# Designing a minibinder against HyaF

HyaF is a protein of the hydrogenase-1 operon in Enterobacteriaceae, and the sequence used here may cover only one of its domains. The binding site consisted of an exposed β-strand, the loops around it and a neighbouring helix.

Target sequence: MWQAATADTLPDDSLLPPPVAGLMNGLPLAHELLAHVRDPALQPHSINLTQLPLSEADRLFLARLCGHGNIQIRISGYGESQINATALRHLWHVRCLDALKGPLLDSYEICPLPELVLAAPEDLADSRQRLDEVCRWLETR

Starting binder, 65 residues: QDNSDLIRELKRRYRGNAEITIRIRDDDGNVYEVTASTKSRGDAGDALDAAADFIRLFALRRRRR

Computed backbone of the complex, before any changes:
Amino acid sequence: MWQAATADTLPDDSLLPPPVAGLMNGLPLAHELLAHVRDPALQPHSINLTQLPLSEADRLFLARLCGHGNIQIRISGYGESQINATALRHLWHVRCLDALKGPLLDSYEICPLPELVLAAPEDLADSRQRLDEVCRWLETR
Amino acid sequence: QDNSDLIRELKRRYRGNAEITIRIRDDDGNVYEVTASTKSRGDAGDALDAAADFIRLFALRRRRR
Repeated sequence: MWQAATADTLPDDSLLPPPVAGLMNGLPLAHELLAHVRDPALQPHSINLTQLPLSEADRLFLARLCGHGNIQIRISGYGESQINATALRHLWHVRCLDALKGPLLDSYEICPLPELVLAAPEDLADSRQRLDEVCRWLETR
Repeated sequence: QDNSDLIRELKRRYRGNAEITIRIRDDDGNVYEVTASTKSRGDAGDALDAAADFIRLFALRRRRR
């Protein structure tokens, strides 16, 4: 179930959260993220958090820095995948959980639309073409 | 690309038994939601096609004429 964002769950008016005790890898990852997002070439990039030693403070810091966008995609079945647009251009937060809700993937993806949403090659051309059109359409808006 | 094997496995798991929901909030605060299920080899593609049509229709309705 999706929840509408409330004032209590949205970033305040800053991309720089207050200092938080317990930050470890969050700050270097934020620098890497912002460098790629600010690059005018905006090359596709993936920052995989799954196997990194991240504290809860690190995860909260990154989530608040990246914010929430207007598109939320959920795929549910044998587990759950959540693909959420952030407030930063072309930056998506992707989380995949297995059937026991354990994390299989936690990454920030810089791309027009994350690969997980695209149909598998054998599920084919019509769907991929339509997604490509939607992404191009969104980029012009 | 170090995630590609995992993504391929996840797509294989979702084929034939998953639900895809796309939720979009416009500038006026309206929420639009499209849901489709995957029940066969083409279902993920069908769900994404429906989402694309929904997003196109949404964009056309916001365009001034």

All structures and outcomes below came from computer prediction, and none was tested by experiment.

In the starting model, the binder's first strand, from Glu19 to Arg25, paired through its backbone with target residues Asn70 to Ser76. Its first helix lay against target Cys96, Leu104, Leu105 and Leu116, and its second helix reached target Ser127. Each round applied one or two swaps to the current lead, meaning the best design so far. Residues belong to the binder unless marked as the target's.

## The first helix and the paired strand

Round 1 tested Leu6Pro+Ala52Ser, and with these swaps in place the binder was predicted to underperform the starting design. Leu6, in the first helix, had rested against target Leu104 and Leu105, whereas Ala52, in the second, had no consistent contact. The variant could not be placed reliably on the target. Proline lacks the backbone NH that a helix uses, making it the likelier cause, though the swaps were not separated.

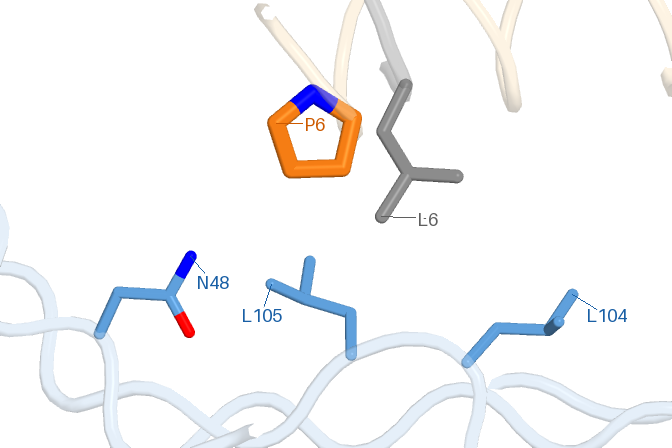
Leu6Pro near target Asn48, Leu104 and Leu105, with the old side chain in gray, the new one in orange and target residues in blue. Throughout, dashed lines are the polar contacts of just the one model drawn; the discussion ignores those that don't recur across predictions.

In round 2, Ile20Leu was predicted to reduce affinity relative to the current lead. Ile20 had met target Ile75 from the paired strand, and with leucine the binding arrangement became uncertain. The two side chains are equally large, but isoleucine branches at the β-carbon, a shape that suits strands and may have fitted this spot better.

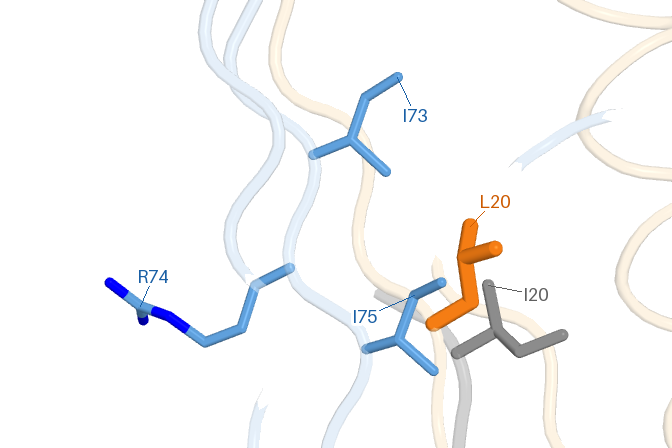
Ile20Leu beside target Ile73, Arg74 and Ile75.

Round 3, Leu6Tyr+Gly45Tyr, gave a predicted loss of affinity. The model no longer settled on a complex. Leu6 had touched the target's leucine pair, and Gly45, in the second helix, had hydrogen-bonded through its backbone to target Ser127. Glycine allows a very close approach, so a large ring may have crowded that position, although either tyrosine could have been responsible.

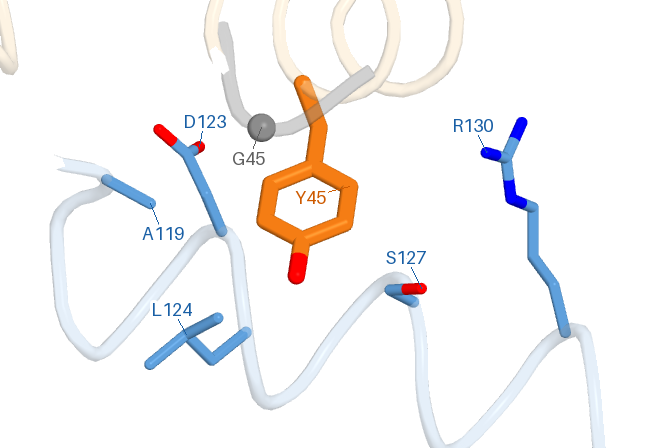
Gly45Tyr with target Ala119, Asp123, Leu124, Ser127 and Arg130.

With Ile24Lys in round 4, the binder was expected to fall behind the current lead. Ile24 had made a nonpolar contact with target Ile71, and the lysine variant had no dependable placement. A charged, flexible side chain was probably a poor partner for that hydrocarbon surface.

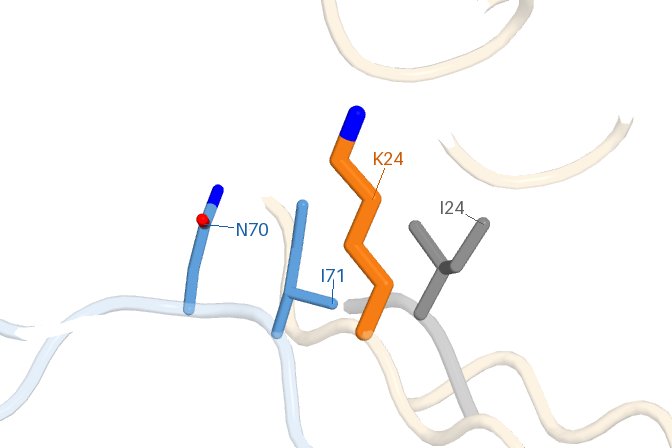
Ile24Lys next to target Asn70 and Ile71.

## Where the helices and an adjoining loop met the target

In round 5, Tyr14Leu+Asp49Glu was predicted to weaken binding. Tyr14, at the end of the first helix, had lain against target Ile75 and Ser81 and hydrogen-bonded to that serine. Asp49, in the second helix, had touched target Ser127. The new complex was too uncertain to interpret. Leucine cannot replace tyrosine's hydroxyl, which offered one explanation, but the longer acid at position 49 may also have mattered.

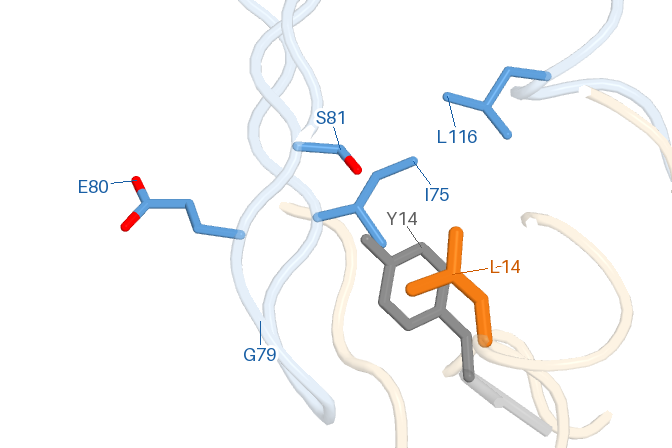
Tyr14Leu among target Ile75, Gly79, Glu80, Ser81 and Leu116.

Round 6, Ala18Ser, left predicted affinity about level. In the loop before the paired strand, alanine had grazed target Ile75, Ser76 and Gly77, and serine still brushed the latter two. Elsewhere, Arg41 picked up a contact with target Asp126. This peripheral position seemed to tolerate either small side chain, and the swap was not kept.

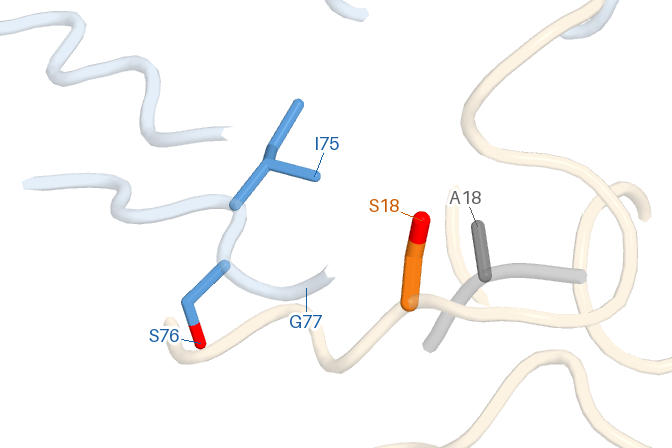
Ala18Ser beside target Ile75, Ser76 and Gly77.

Carrying Tyr14Ile+Ala59Ile in round 7, the binder did worse than the current lead in the prediction. Ala59, late in the second helix, had made no regular contact, and the variant's position on the target was unresolved. Like leucine, isoleucine at position 14 removed both the ring and the hydroxyl. The shared result suggested that tyrosine mattered, though each replacement came with a second swap.

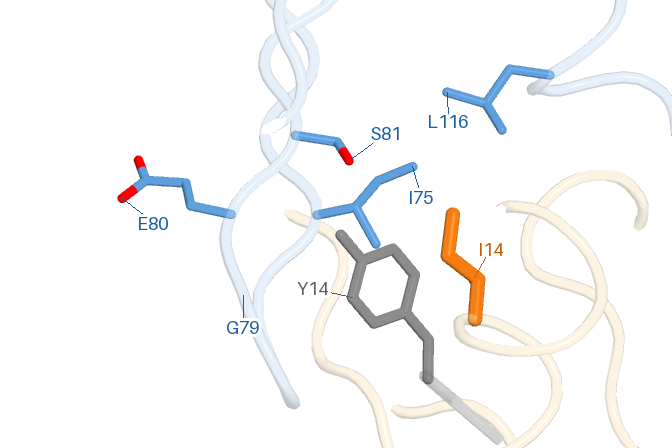
Tyr14Ile among target Ile75, Gly79, Glu80, Ser81 and Leu116.

In round 8, Ile22Phe+Asp49Glu was expected to lower affinity. Ile22 had sat against target Ile73 and Asp49 against target Ser127, but no trustworthy complex emerged for the variant. Phenylalanine may have been too bulky between the paired strands. However, Asp49Glu had now appeared in two losing designs, so it remained a suspect too.

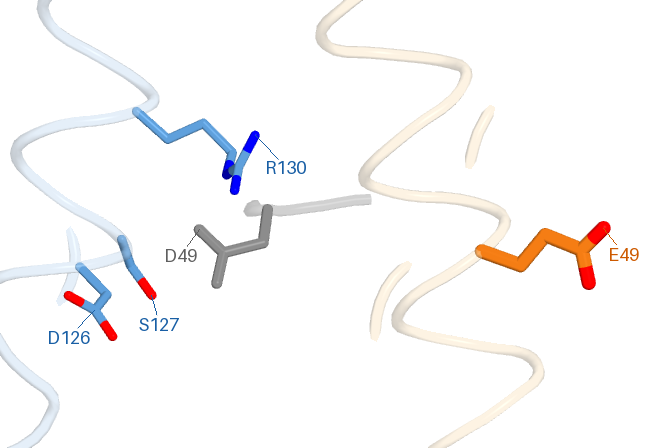
Asp49Glu laid onto the earlier design's pose, with target Asp126, Ser127 and Arg130.

Round 9, Lys11Arg, brought a predicted drop in affinity. From the first helix, Lys11 had hydrogen-bonded to the backbone of target Glu115 and Leu118 while lying along target Leu116 and Ala120. With arginine, the model could not locate the binder with confidence. Since the charge was unchanged, shape probably mattered: lysine's compact tip may fit among backbone carbonyls where arginine's broad, flat group cannot.

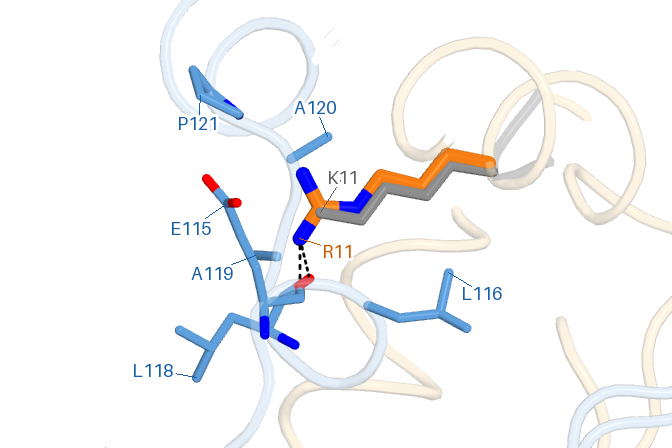
Lys11Arg at the target loop from Glu115 to Pro121.

## The helix ends

With Arg13Leu+Ala59Leu in round 10, the binder was predicted to outperform the current lead. Arg13, in the first helix, had only skimmed target Tyr78 and Leu104, whereas leucine settled against Tyr78. Leu59 reached target Ile71, which alanine had not, and nearby Arg62 gained a hydrogen bond to target Asn70. Both leucines suit a helix and covered nonpolar surface, so either or both could explain the gain. The pair was carried forward.

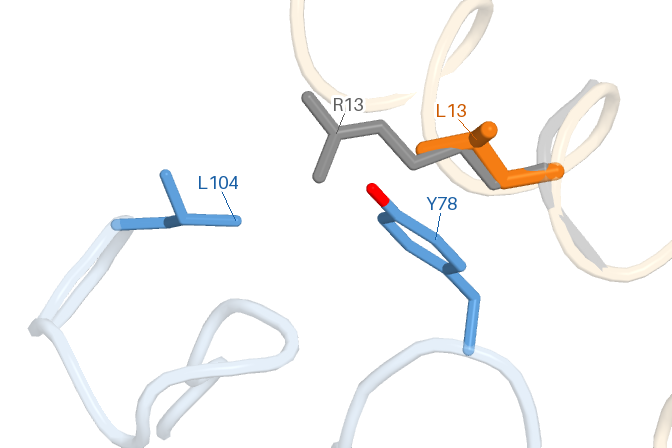
Arg13Leu near target Tyr78 and Leu104.

In round 11, Gly42Asp was predicted to reduce affinity. Gly42, in the loop before the second helix, had no stable contact, and aspartate came only faintly into touch with target Arg130, without a salt bridge. The contacts did not explain the loss, though the loop may have needed glycine's backbone freedom.

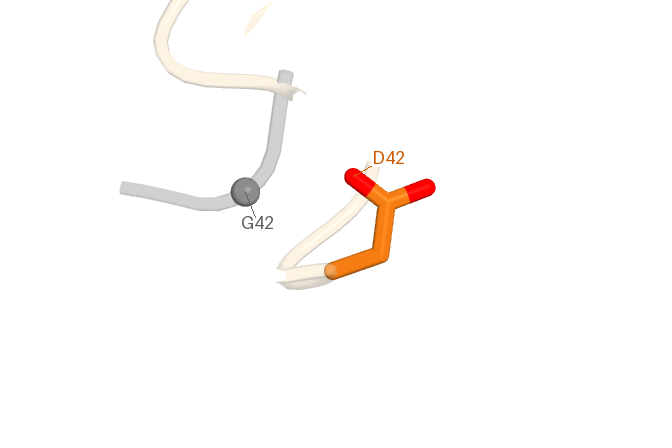
Gly42Asp, with no target residue close enough to be drawn.

Round 12, Arg41Tyr+Ala44Leu, produced a large predicted gain in affinity. Loop position 41 had no lasting contact before or after. At the start of the second helix, Ala44 had just grazed target Asp123, while Leu44 lodged against target Ile75 and Leu116.

The binder also shifted. Tyr14 traded its packing against target Ser81 for target Gly77 and Gly79, and Arg15 lost its salt bridge to target Asp123. Filling a hydrophobic gap with leucine was the most plausible source of the gain, but a contribution from Tyr41 could not be excluded. Both swaps joined the current lead.

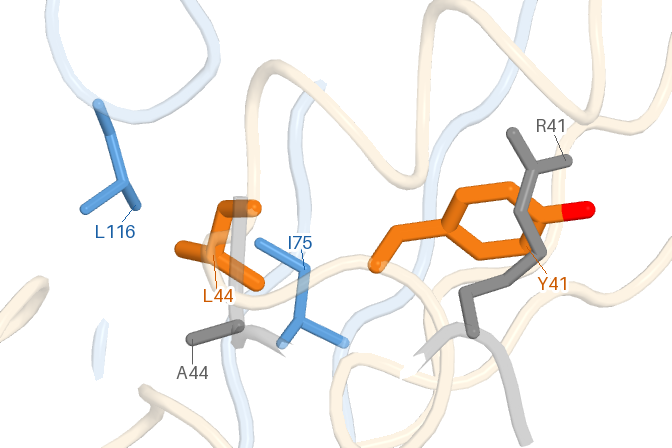
Ala44Leu and Arg41Tyr with target Ile75 and Leu116, the old binder laid onto the new pose.

## The helix faces and bordering loops

With Ile7Val+Asp27Ser in round 13, the modelled binder trailed the current lead. In the first helix, valine kept isoleucine's contacts with target Glu115 and Leu116. In the loop after the paired strand, serine lost aspartate's marginal contact with target Glu139. These small changes gave no clear explanation, although the shorter valine may have filled its space less well.

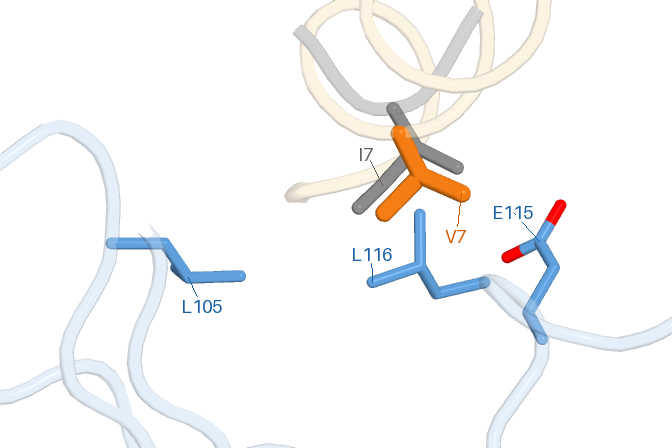
Ile7Val near target Leu105, Glu115 and Leu116.

In round 14, Phe54Val was computed to weaken binding. Phe54, in the second helix, had not consistently touched the target. After the swap the binder shifted, bringing Val54 against target Val134, Ile55 against target Ile71, and Phe58 against target Asn70 and Ile71. Added contacts thus did not guarantee a better design. The phenylalanine may have supported the binder's own fold, and valine is a comparatively poor helix former.

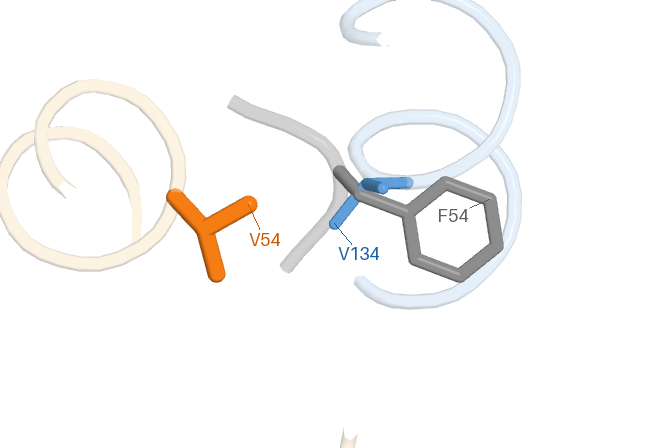
Phe54Val with target Val134, the old binder laid onto the new pose.

Round 15, Ser4Asn+Lys11Arg, led to a large predicted loss of affinity. Early in the first helix, Ser4 had lightly touched target Glu115, which asparagine did not. Arg11 kept neither lysine's hydrogen bonds to the backbone of target Glu115 and Leu118 nor its contact with target Leu116. The binder moved, and Tyr14 left target Tyr78 for target Ser81. Because Lys11Arg alone had already fared worse, it was the likelier cause.

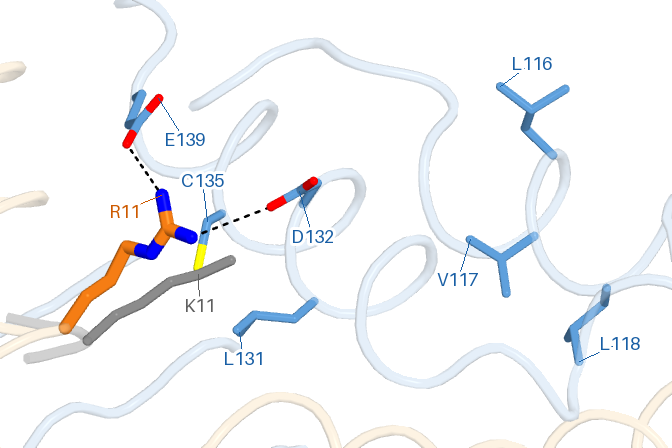
Lys11Arg with target Leu116, Val117, Leu118, Leu131, Asp132, Cys135 and Glu139.

With Leu44Arg in round 16, the binder was predicted to fall far short of the current lead. Arginine gave up leucine's contacts with target Ile75 and Leu116 and formed a salt bridge with target Asp123. As the binder shifted, Arg15 also paired with that aspartate, Lys11 regained target Ala120, and Tyr14 slid from target Gly79 to Ser81. The new salt bridges apparently could not make up for the lost hydrophobic packing. This single swap strengthened the case for leucine at position 44.

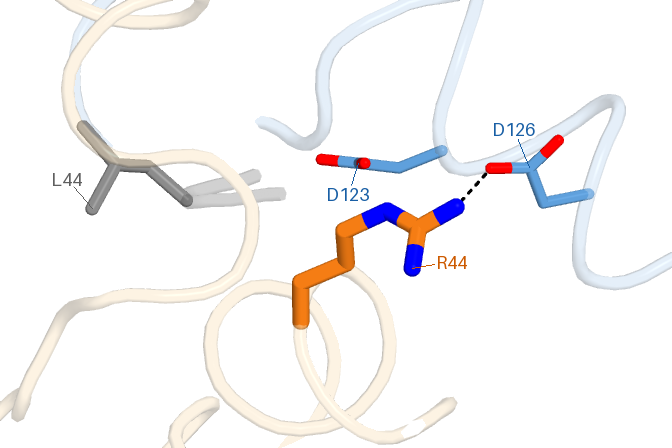
Leu44Arg with target Asp123 and Asp126, the old binder laid onto the new pose.

In round 17, Asp46Ile was predicted to enhance affinity. Old and new side chains alike made only glancing contact with target Ala119 from the second helix, so contacts did not account for the improvement. Removing a negative charge near an acidic stretch of the target may have helped. The swap was retained.

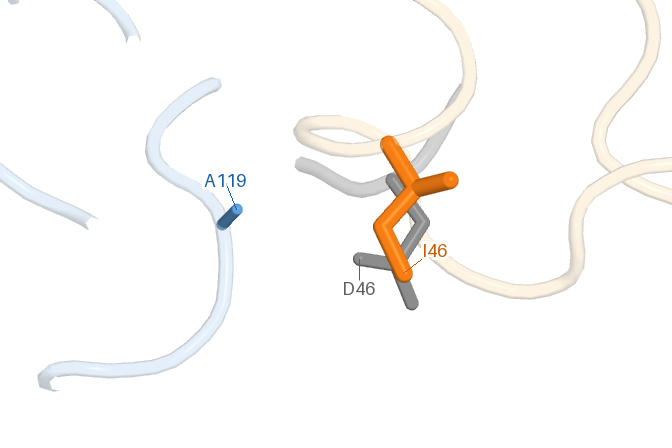
Asp46Ile beside target Ala119.

Round 18, Asn17Gly, resulted in a steep predicted fall in affinity. Both residues merely brushed target Ser76, Gly77 and Tyr78 from the loop before the paired strand, yet the binder shifted. Ile20 lost target Ile73, Ile22 lost target Ile71, and Ile24 moved from target Leu138 to Ile71. Ser4 gained a hydrogen bond to target Glu115, and Arg15 a salt bridge to target Asp123. Glycine may have loosened the loop that positioned the strand.

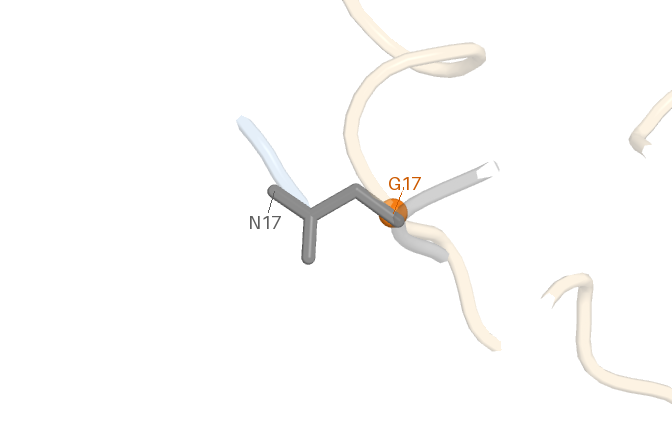
Asn17Gly, with the old binder laid onto the new pose and no target residue close enough to be drawn.

## The interface as a whole

The best design came from round 17 and carried Arg13Leu+Arg41Tyr+Ala44Leu+Asp46Ile+Ala59Leu. It was predicted to bind far better than the starting design, with a confidently modelled interface.

Final binder: QDNSDLIRELKRLYRGNAEITIRIRDDDGNVYEVTASTKSYGDLGIALDAAADFIRLFLLRRRRR

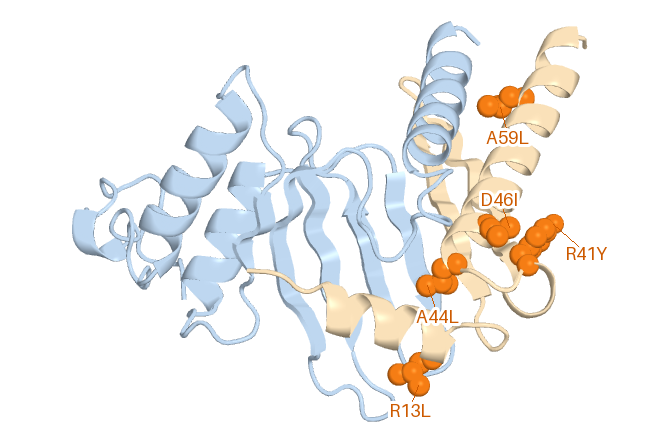
The final complex, with the target in pale blue, the binder in pale orange and the side chains that differ from the start as orange spheres.

The predictions favored a strand paired with target Asn70 to Ser76, with isoleucines at positions 20, 22 and 24 covering target Ile71, Ile73, Ile75 and Leu138. Beside it, they favored leucine at position 44, against target Ile75 and Leu116. On the first helix, the preferred residues were lysine at 11, bonding to the backbone of target Leu116 and Leu118, and probably tyrosine at 14, combining ring packing with hydrogen bonds to target Glu80 and Ser81.

Nonpolar side chains also suited the margins in the final model, with Leu6 on target Leu105, Leu13 on target Tyr78, and Leu59 on target Trp137 and Leu138. Asp49 and Asp53 formed salt bridges with target Arg130, and Asp26 with target Arg141, although their individual value was not tested.

The predictions argued against positive charge at positions 24 and 44, and against even the conservative swaps Lys11Arg and Ile20Leu. Away from the main contacts, they favored keeping Asn17, Gly42 and Phe54 and choosing isoleucine over aspartate at 46. Overall, they favored well-fitted hydrophobic packing around the paired strand over extra salt bridges to target Asp123.